Part of the surface of this acyl carrier protein from Burkholderiaceae poses a mixed chemical problem. A helix and the loop after it set greasy leucine, isoleucine and methionine side chains close beside charged ones, most of them acidic. A binder has to cover the hydrocarbon without leaving those charges cut off from water and short of partners.

The target sequence: MAITTEDVVDVFRRVFRQEIDISLDIPILDSGLKLESLRMMRALIEIQDLLGYELELENAFELFSLSINEFVEKLNTNNPVKTA

The starting binder, a nanobody: QVQLVETGGGLVQTGGSLRLSCKASGRTSSLNIMGWFRQAPGKERDFVAKIHLEFDVITYADSVKGRFTISRDNASNMVYLLMNNLKPEDTAVYYCAATTAVLRLFRSEDEVDYWGQGTQVTVSS

Predicted complex (target, then binder):
């Protein structure tokens, strides 16, 4: 299933409990979100459930070095159902 | 090895409530996701709800959202399913399920490592 930038922003605001305007074009690490590992994992689990495929744990935190636009594009492109 | 034992099934009227319990025993520290599936007569075993134990992320099947609540008790290795506003369509054998995987969708039976024996829930009209 494809996700949108709005899906990701909604998850981030709820999981990180922050009501900030999140830029779509800068790295998530630079966004002003208070990125702690527990909440990062909660966000990734919720996003995995929206995507409908299993994310790789070993690279999970590297996704936060991307912008939200890049994050959405990468995860939608990596969807294994599309490559079948 | 992990054992899962369900209790709390039974017969209930439409609109009623039941609470299922699942006790996990054995090497339970390796479990990352626990939840519930159900199998209605003549149907496949379908996802109901899950909880990611370390991260407390909860997911429900659309058919039960708003009526069922999954919860857990860390001290007793118990997971619960509170089922409110029950309907005849909820009639099934309910299975406790678990996996050691950290990231797993846990939406089909091939994604489950451990099953309980099941408990019957019958909702009469």
């Amino acid at each position: 299933m494809a996700i949108t930038t709005e899906d990701v922003v909604d998850v981030f605001r709820r999981v990180f409990r922050q009501e900030i305007d999140i830029s779509l074009d800068i790295p998530i690490l630079d966004s002003g979100l208070k990125l702690e590992s527990l909440r990062m994992m909660r966000a990734l689990i919720e996003i995995q459930d929206l995507l409908g495929y299993e994310l790789e744990l070993e690279n999970a935190f590297e996704l936060f070095s991307l912008s939200i636009n890049e994050f959405v594009e990468k995860l939608n492109t990596n969807n294994p159902v599309k490559t079948a | 090895q992990v054992q899962l034992v369900e209790t709390g099934g039974g017969l209930v009227q439409t609109g009623g409530s039941l609470r299922l319990s699942c006790k996990a025993s054995g090497r339970t520290s390796s479990l990352n996701i626990m939840g519930w599936f159900r199998q209605a007569p003549g149907k496949e075993r379908d996802f109901v709800a899950k909880i990611h134990l370390e991260f407390d992320v909860i997911t429900y099947a659309d058919s039960v959202k708003g009526r069922f609540t999954i919860s857990r008790d860390n001290a007793s290795n118990m997971v619960y399913l509170l089922m409110n506003n029950l309907k005849p369509e909820d009639t099934a054998v309910y299975y406790c399920a678990a996996t050691t995987a950290v990231l797993r969708l846990f939406r089909s039976e091939d994604e489950v490592d451990y099953w309980g024996q099941g408990t019957q829930v019958t909702v009469s009209s």

Every structure and outcome here is a computed prediction, with no experiment behind it. Residues are numbered sequentially along each chain, not by an antibody scheme. The nanobody meets the target through its CDR2 and CDR3 loops, and each trial makes one mutation in the working design, the best version so far.

## Trial 1: position 55

Q: Is binding predicted to be tighter or looser with tyrosine in place of the binder's Phe55?

A: Tighter. Both rings lie against the target's Leu38, Met41 and Ile45, and both versions of this CDR2 residue make a backbone hydrogen bond with its Arg42. Tyrosine adds a hydroxyl while preserving the aromatic packing, but the unchanged contacts don't explain the gain. Tyr55 joins the working design.

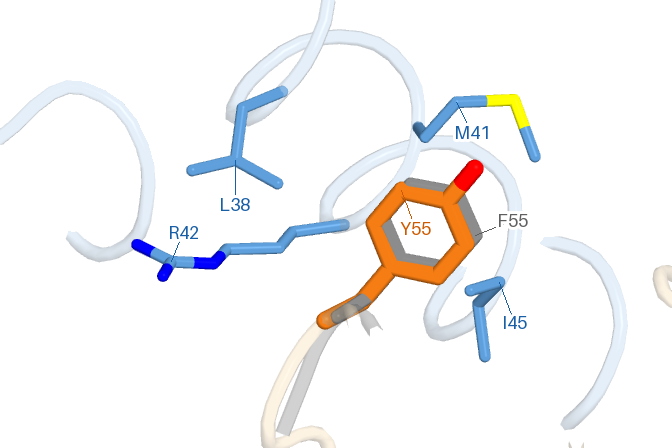
Tyrosine in place of Phe55 near Leu38, Met41, Arg42 and Ile45, with the old side chain gray, the new one orange and target residues blue. Throughout, dashed lines are the polar contacts of just the one model drawn; the text follows the consensus of the predictions, so the two can differ.

## Trial 2: position 104

Q: How does asparagine in place of the binder's Arg104 stack up against the working design on predicted binding?

A: Behind it. The arginine, in CDR3, forms a salt bridge with the target's Glu54. Asparagine is shorter and neutral, and only grazes Glu54 and Gln48. The binder's Leu103 picks up the target's Ile45, but that apparently cannot repay the lost charge pair. Arg104 stays.

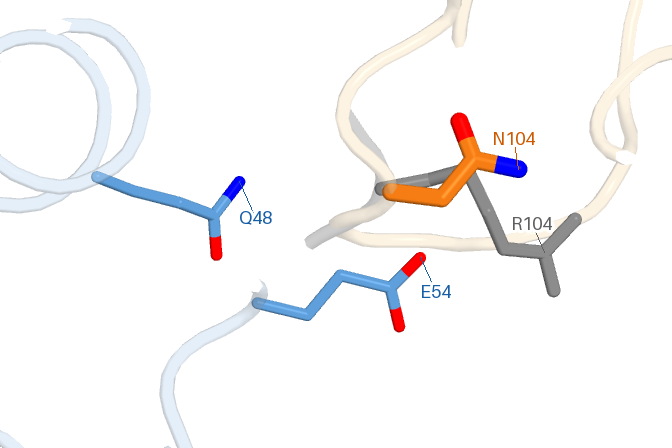
Asparagine in place of Arg104, with the target's Gln48 and Glu54.

## Trial 3: position 102

Q: Would alanine in place of the binder's Val102 be worth keeping for binding?

A: No, predicted binding declines. This CDR3 valine rests on the target's Leu57, which alanine's lone methyl hardly reaches. The binder's Leu103 again gains the target's Ile45, yet the result suggests that hydrophobic cover over Leu57 is worth more. The valine remains.

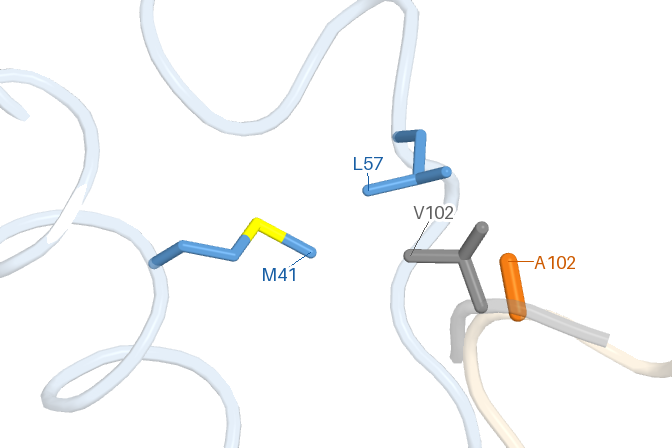
Alanine in place of Val102, with the target's Met41 and Leu57.

## Trial 4: position 50

Q: Would tyrosine in place of the binder's Lys50 be preferred for engaging the target?

A: No, the working design is predicted to bind far better. Lys50, in CDR2, pairs its positive charge with the target's Asp49. With tyrosine, the model finds no trustworthy placement for the binder, so there are no new contacts to read. Trading a flexible cation for a neutral ring plausibly deprives Asp49 of an important partner. Lys50 is retained.

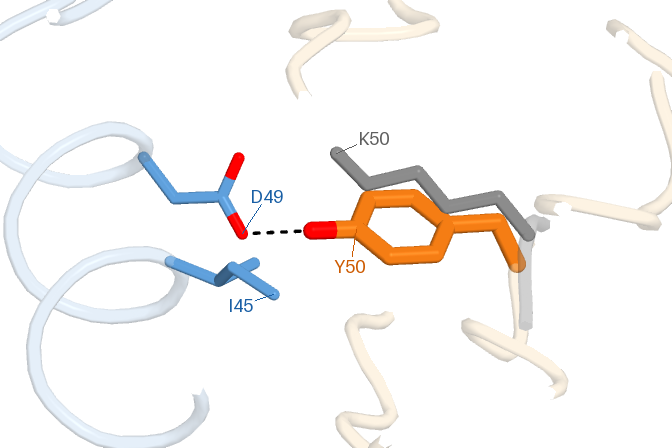
Tyrosine in place of Lys50, with the target's Ile45 and Asp49.

## Trial 5: position 105

Q: In the model, does asparagine in place of the binder's Leu105 tighten or loosen the complex?

A: It loosens it greatly. The CDR3 leucine nestles against the target's Gln48, Gly52 and Tyr53, where the helix gives way to a loop. The asparagine variant has no reliable docked arrangement. The two side chains are broadly alike in shape, so the likely trouble is a polar amide on a spot that prefers hydrocarbon. The mutation is dropped.

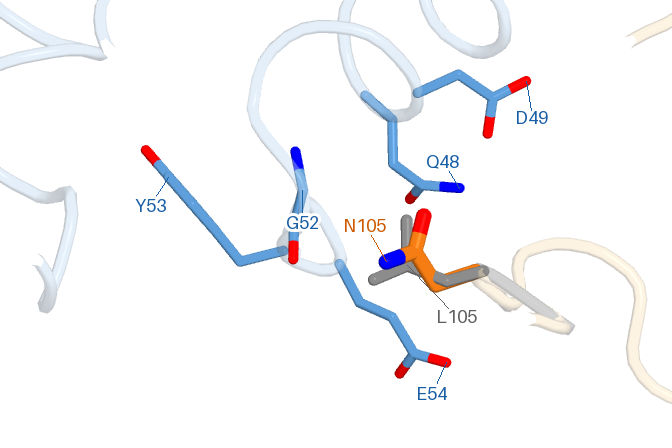
Asparagine in place of Leu105, with the target's Gln48, Gly52 and Tyr53.

## Trial 6: position 103

Q: Tighter or looser predicted binding with valine in place of the binder's Leu103?

A: Much looser. In the working design, this CDR3 leucine spans the target's Met41, Gln48, Leu55 and Leu57. The shorter valine reaches only Leu57.

Its neighbors suffer too: the binder's Val102 leaves Leu57, and Arg104 loses its salt bridge to the target's Glu54. New contacts, from binder Val57 to target Glu46 and through a backbone hydrogen bond between binder Leu105 and Glu54, don't compensate. Leu103 seems to seat the whole loop, and it stays.

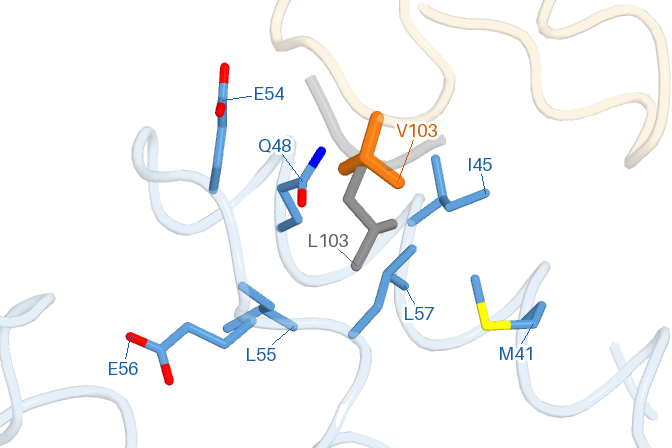
Valine in place of Leu103, with the target's Met41, Gln48, Leu55 and Leu57.

## Trial 7: position 57

Q: How does isoleucine in place of the binder's Val57 compare with the working design on modelled binding?

A: Far behind it. This CDR2 valine sits against Arg42 and Ile45 on the target's helix. Isoleucine is just one carbon larger, yet the model can no longer position the binder with confidence. The space may be too snug for it, though there are no contacts to confirm that. Val57 is kept.

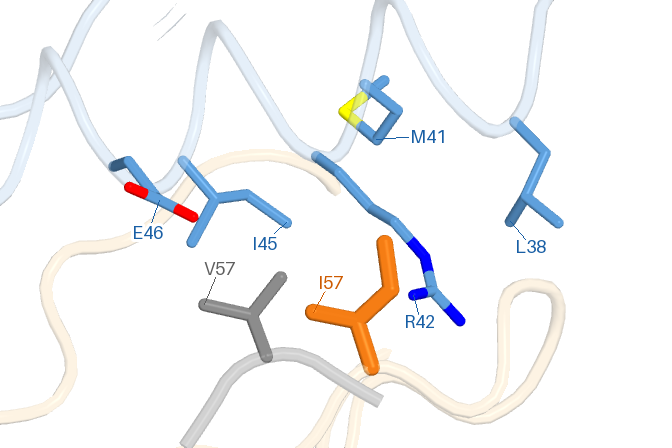
Isoleucine in place of Val57, with the target's Arg42 and Ile45.

## Trial 8: position 59

Q: If phenylalanine were adopted in place of the binder's Thr59, would it earn its keep?

A: Yes, predicted binding improves. The CDR2 threonine hydrogen-bonds to the target's Asp49. Phenylalanine gives up that bond and instead lies against both Asp49 and the target's Ile45. A broad ring covering the helix appears to be worth more than a small polar contact, perhaps because the binder's Lys50 already partners Asp49. Phe59 is carried forward.

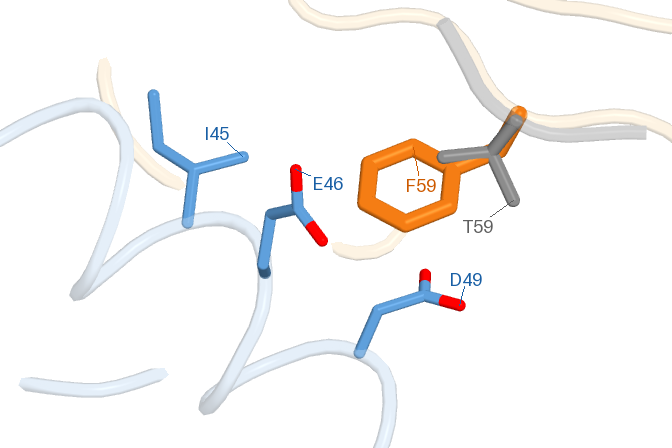
Phenylalanine in place of Thr59, with the target's Ile45, Glu46 and Asp49.

## Trial 9: position 105

Q: Would phenylalanine in place of the binder's Leu105 be the preferred way to engage the target?

A: No, the working design binds better in the model. The ring keeps leucine's contact with the target's Gly52, but trades Gln48 and Tyr53 for Asp49. Although nonpolar, it is probably too bulky to settle where leucine does. The mutation is set aside.

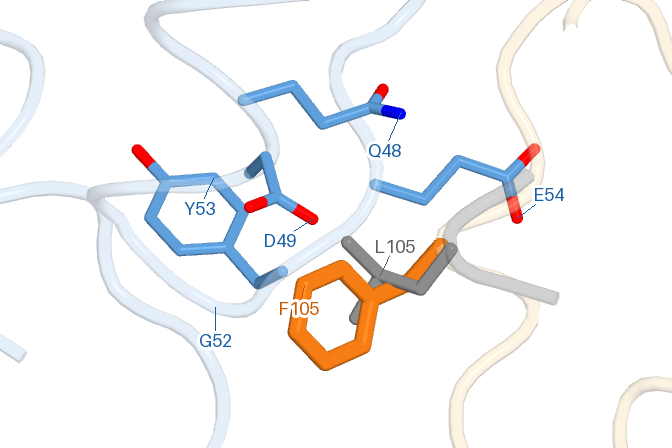
Phenylalanine in place of Leu105, with the target's Gln48, Asp49, Gly52 and Tyr53.

## Trial 10: position 105

Q: Does valine in place of the binder's Leu105 tighten or loosen the computed complex?

A: It tightens it. Valine touches the target's Gln48, Gly52 and Tyr53 just as leucine does, and the binder's neighboring Arg104 gains a backbone hydrogen bond with Gln48. A smaller side chain may let CDR3 settle closer. Together with the asparagine and phenylalanine results, this points to a spot for something both compact and nonpolar. Val105 enters the working design.

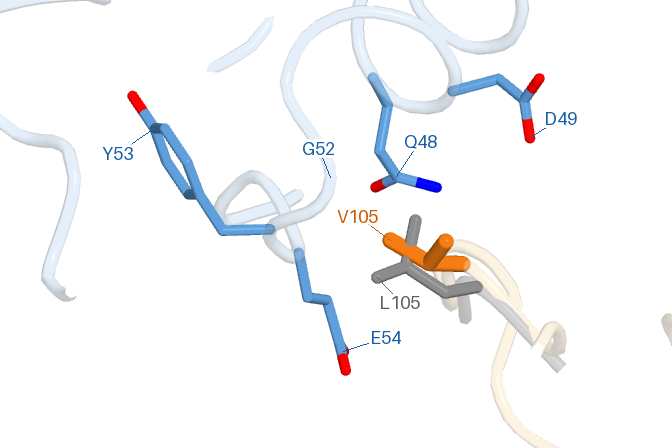
Valine in place of Leu105, with the target's Gln48, Gly52 and Tyr53.

## Trial 11: position 104

Q: Is the modelled complex tighter or looser with alanine in place of the binder's Arg104?

A: Far looser. Arginine now supplies both the salt bridge to the target's Glu54 and the backbone hydrogen bond with Gln48, while alanine merely brushes those residues.

The interface shifts as well. The binder's Leu103 gains Ile45 and a backbone hydrogen bond with Gln48, and its Tyr55 leans on Arg42. But its Val102 leaves the target's Leu57, and Phe59 loses Ile45 and Glu46, another target residue it touches in the working design. The charge pair may help hold both loops in position. Arg104 remains.

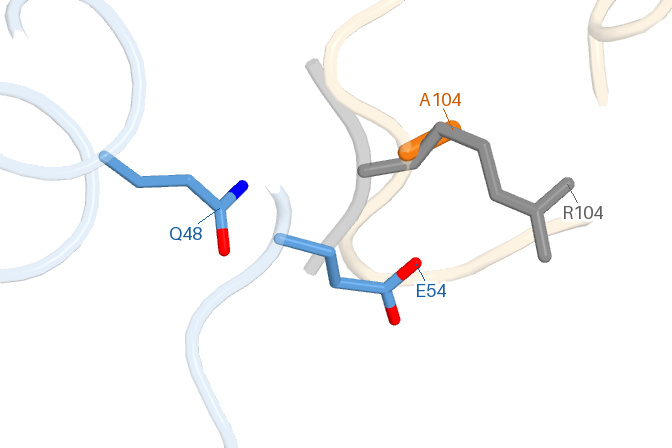
Alanine in place of Arg104, with the target's Gln48 and Glu54.

## Trial 12: position 59

Q: Where does lysine in place of the binder's Phe59 stand against the working design on predicted binding?

A: Far behind. The ring covers the target's Ile45, Glu46 and Asp49, whereas lysine touches only Asp49 and forms no salt bridge with it. The binder's Arg107, a CDR3 residue that pairs with Asp49 in the working design, also loses that link. Nearby acids evidently don't guarantee that another positive charge will help. Phe59 stays.

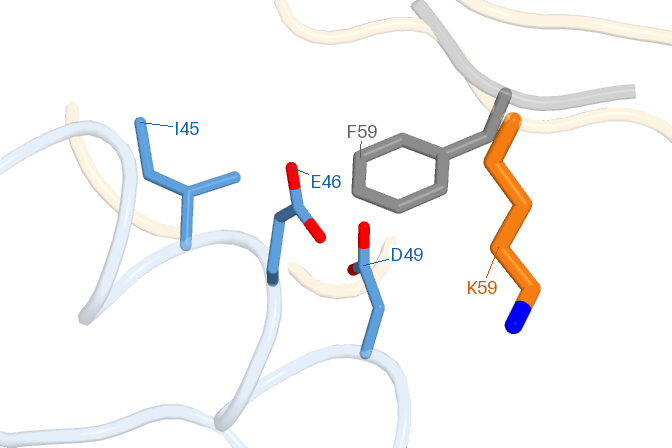
Lysine in place of Phe59, with the target's Ile45, Glu46 and Asp49.

## Trial 13: position 59

Q: Would leucine in place of the binder's Phe59 be worth adopting?

A: No, predicted binding falls sharply. Leucine holds on to the target's Asp49 but misses Ile45 and Glu46. In CDR3, Val102 loses the target's Leu57, Arg104 its hydrogen bond with Gln48, and Arg107 its salt bridge to Asp49, while Leu103 gains Glu54. Being hydrophobic seems insufficient here, and the ring's reach and flat face probably matter. Phenylalanine is retained.

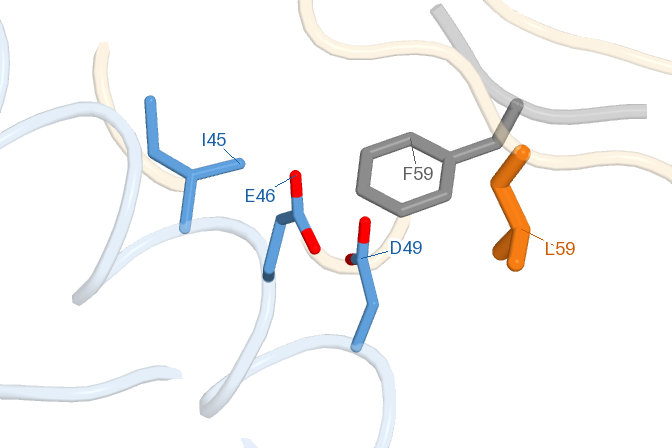
Leucine in place of Phe59, with the target's Ile45, Glu46 and Asp49.

## Trial 14: position 103

Q: Would isoleucine in place of the binder's Leu103 be favored for engaging the target?

A: No, the working design is expected to bind far better. Isoleucine keeps the target's Leu57 and adds Ile45, but gives up Met41, Gln48 and Leu55. The binder's Phe59 also slips off Ile45 and Glu46.

Fresh contacts don't rescue it: binder Tyr55 meets Arg42, Val105 meets Glu54, and Arg107 hydrogen-bonds to the backbone of Asp49. Like valine, isoleucine branches right next to the backbone, so leucine's more distant fork is probably what fits. Leu103 is kept.

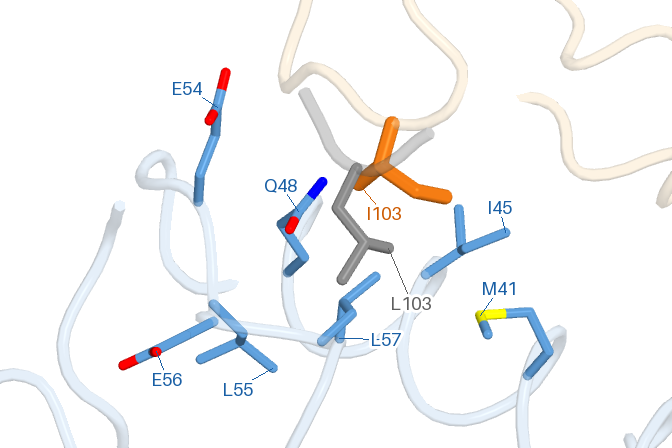
Isoleucine in place of Leu103, with the target's Met41, Ile45, Gln48, Leu55 and Leu57.

## Trial 15: position 107

Q: In the model, does glutamine in place of the binder's Arg107 tighten or loosen the complex?

A: It loosens it substantially. The salt bridge to the target's Asp49 becomes a neutral hydrogen bond to that residue's backbone. The binder's Tyr55 and Leu103 gain Arg42 and Ile45 respectively, but its Phe59 loses Ile45 and Glu46, and its Val102 loses Leu57. A hydrogen bond looks like a poor substitute for this charge. Arg107 stays.

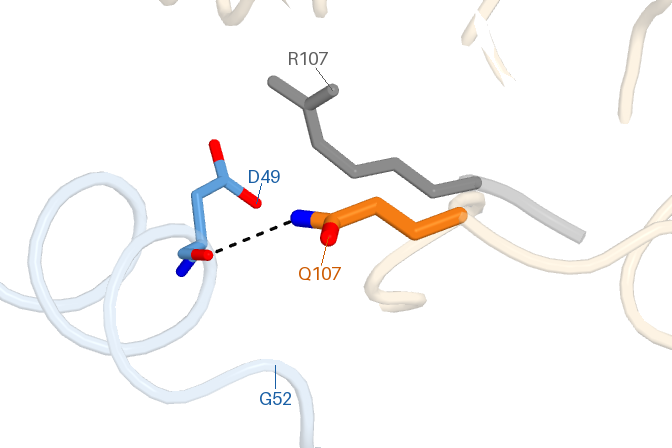
Glutamine in place of Arg107, with the target's Asp49 and Gly52.

## Trial 16: position 50

Q: Tighter or looser, by prediction, with histidine in place of the binder's Lys50?

A: Much looser. As with tyrosine, no dependable model of the complex emerges. Histidine is shorter than lysine and mostly uncharged at neutral pH, so it is unlikely to reproduce the salt bridge to the target's Asp49. Lysine remains.

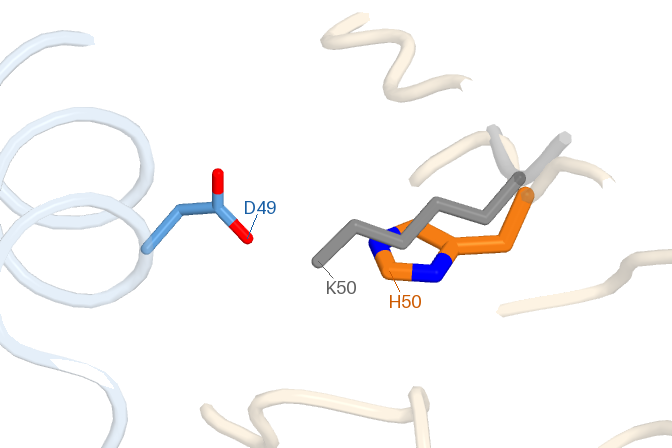
Histidine in place of Lys50, with the target's Asp49.

## Trial 17: position 104

Q: How does glycine in place of the binder's Arg104 measure up to the working design on computed binding?

A: Far below it. Glycine scarcely meets the target's Gln48 and Glu54, forfeiting arginine's hydrogen bond and salt bridge. The binder's Leu103 gains Ile45 and a backbone hydrogen bond with Gln48, and its Val57 gains Glu46. Its Phe59, however, loses Ile45 and Glu46, and its Val102 loses Leu57. Asparagine, alanine and glycine all lack arginine's length and charge, the likely common cause of their losses. Arg104 is retained.

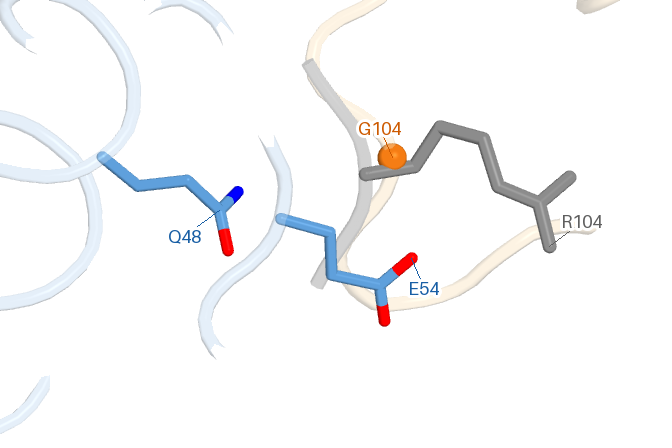
Glycine in place of Arg104, with the target's Gln48 and Glu54.

## What this target wants

The best design overall carries tyrosine in place of Phe55, phenylalanine in place of Thr59 and valine in place of Leu105. It is predicted to bind far better than the starting nanobody, though confidence in its modelled interface is only moderate.

Its sequence: QVQLVETGGGLVQTGGSLRLSCKASGRTSSLNIMGWFRQAPGKERDFVAKIHLEYDVIFYADSVKGRFTISRDNASNMVYLLMNNLKPEDTAVYYCAATTAVLRVFRSEDEVDYWGQGTQVTVSS

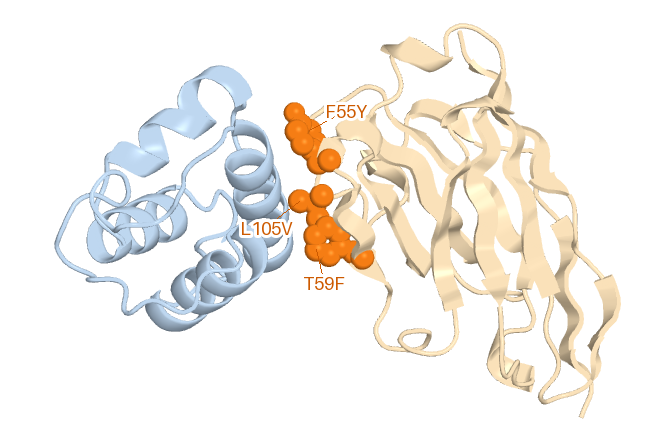
The whole final complex, with the target pale blue, the binder pale orange and side chains that differ from the start as orange spheres.

The predictions favor long, positively charged side chains at specific binder positions: Lys50 and Arg107 facing the target's Asp49, and Arg104 facing its Glu54. Every neutral replacement tried there does worse.

Along the target's helix, they favor aromatic rings on the binder, with Tyr55 over Leu38, Met41 and Ile45, and Phe59 over Ile45, Glu46 and Asp49. The binder's small Val57 sits against Arg42 and Ile45, and its His52 also touches Ile45 but goes untested.

In CDR3, they favor closely fitted aliphatic side chains: Val102 on the target's Leu57, Leu103 across Met41, Gln48, Leu55 and Leu57, and compact Val105 against Gln48, Gly52 and Tyr53.

They argue against shrinking binder position 102, enlarging 57, branching next to the backbone at 103, putting a polar or bulky group at 105, or exchanging the ring at 59 for lysine or leucine. In these models, even a swap between close chemical relatives can cost a great deal when the shape changes.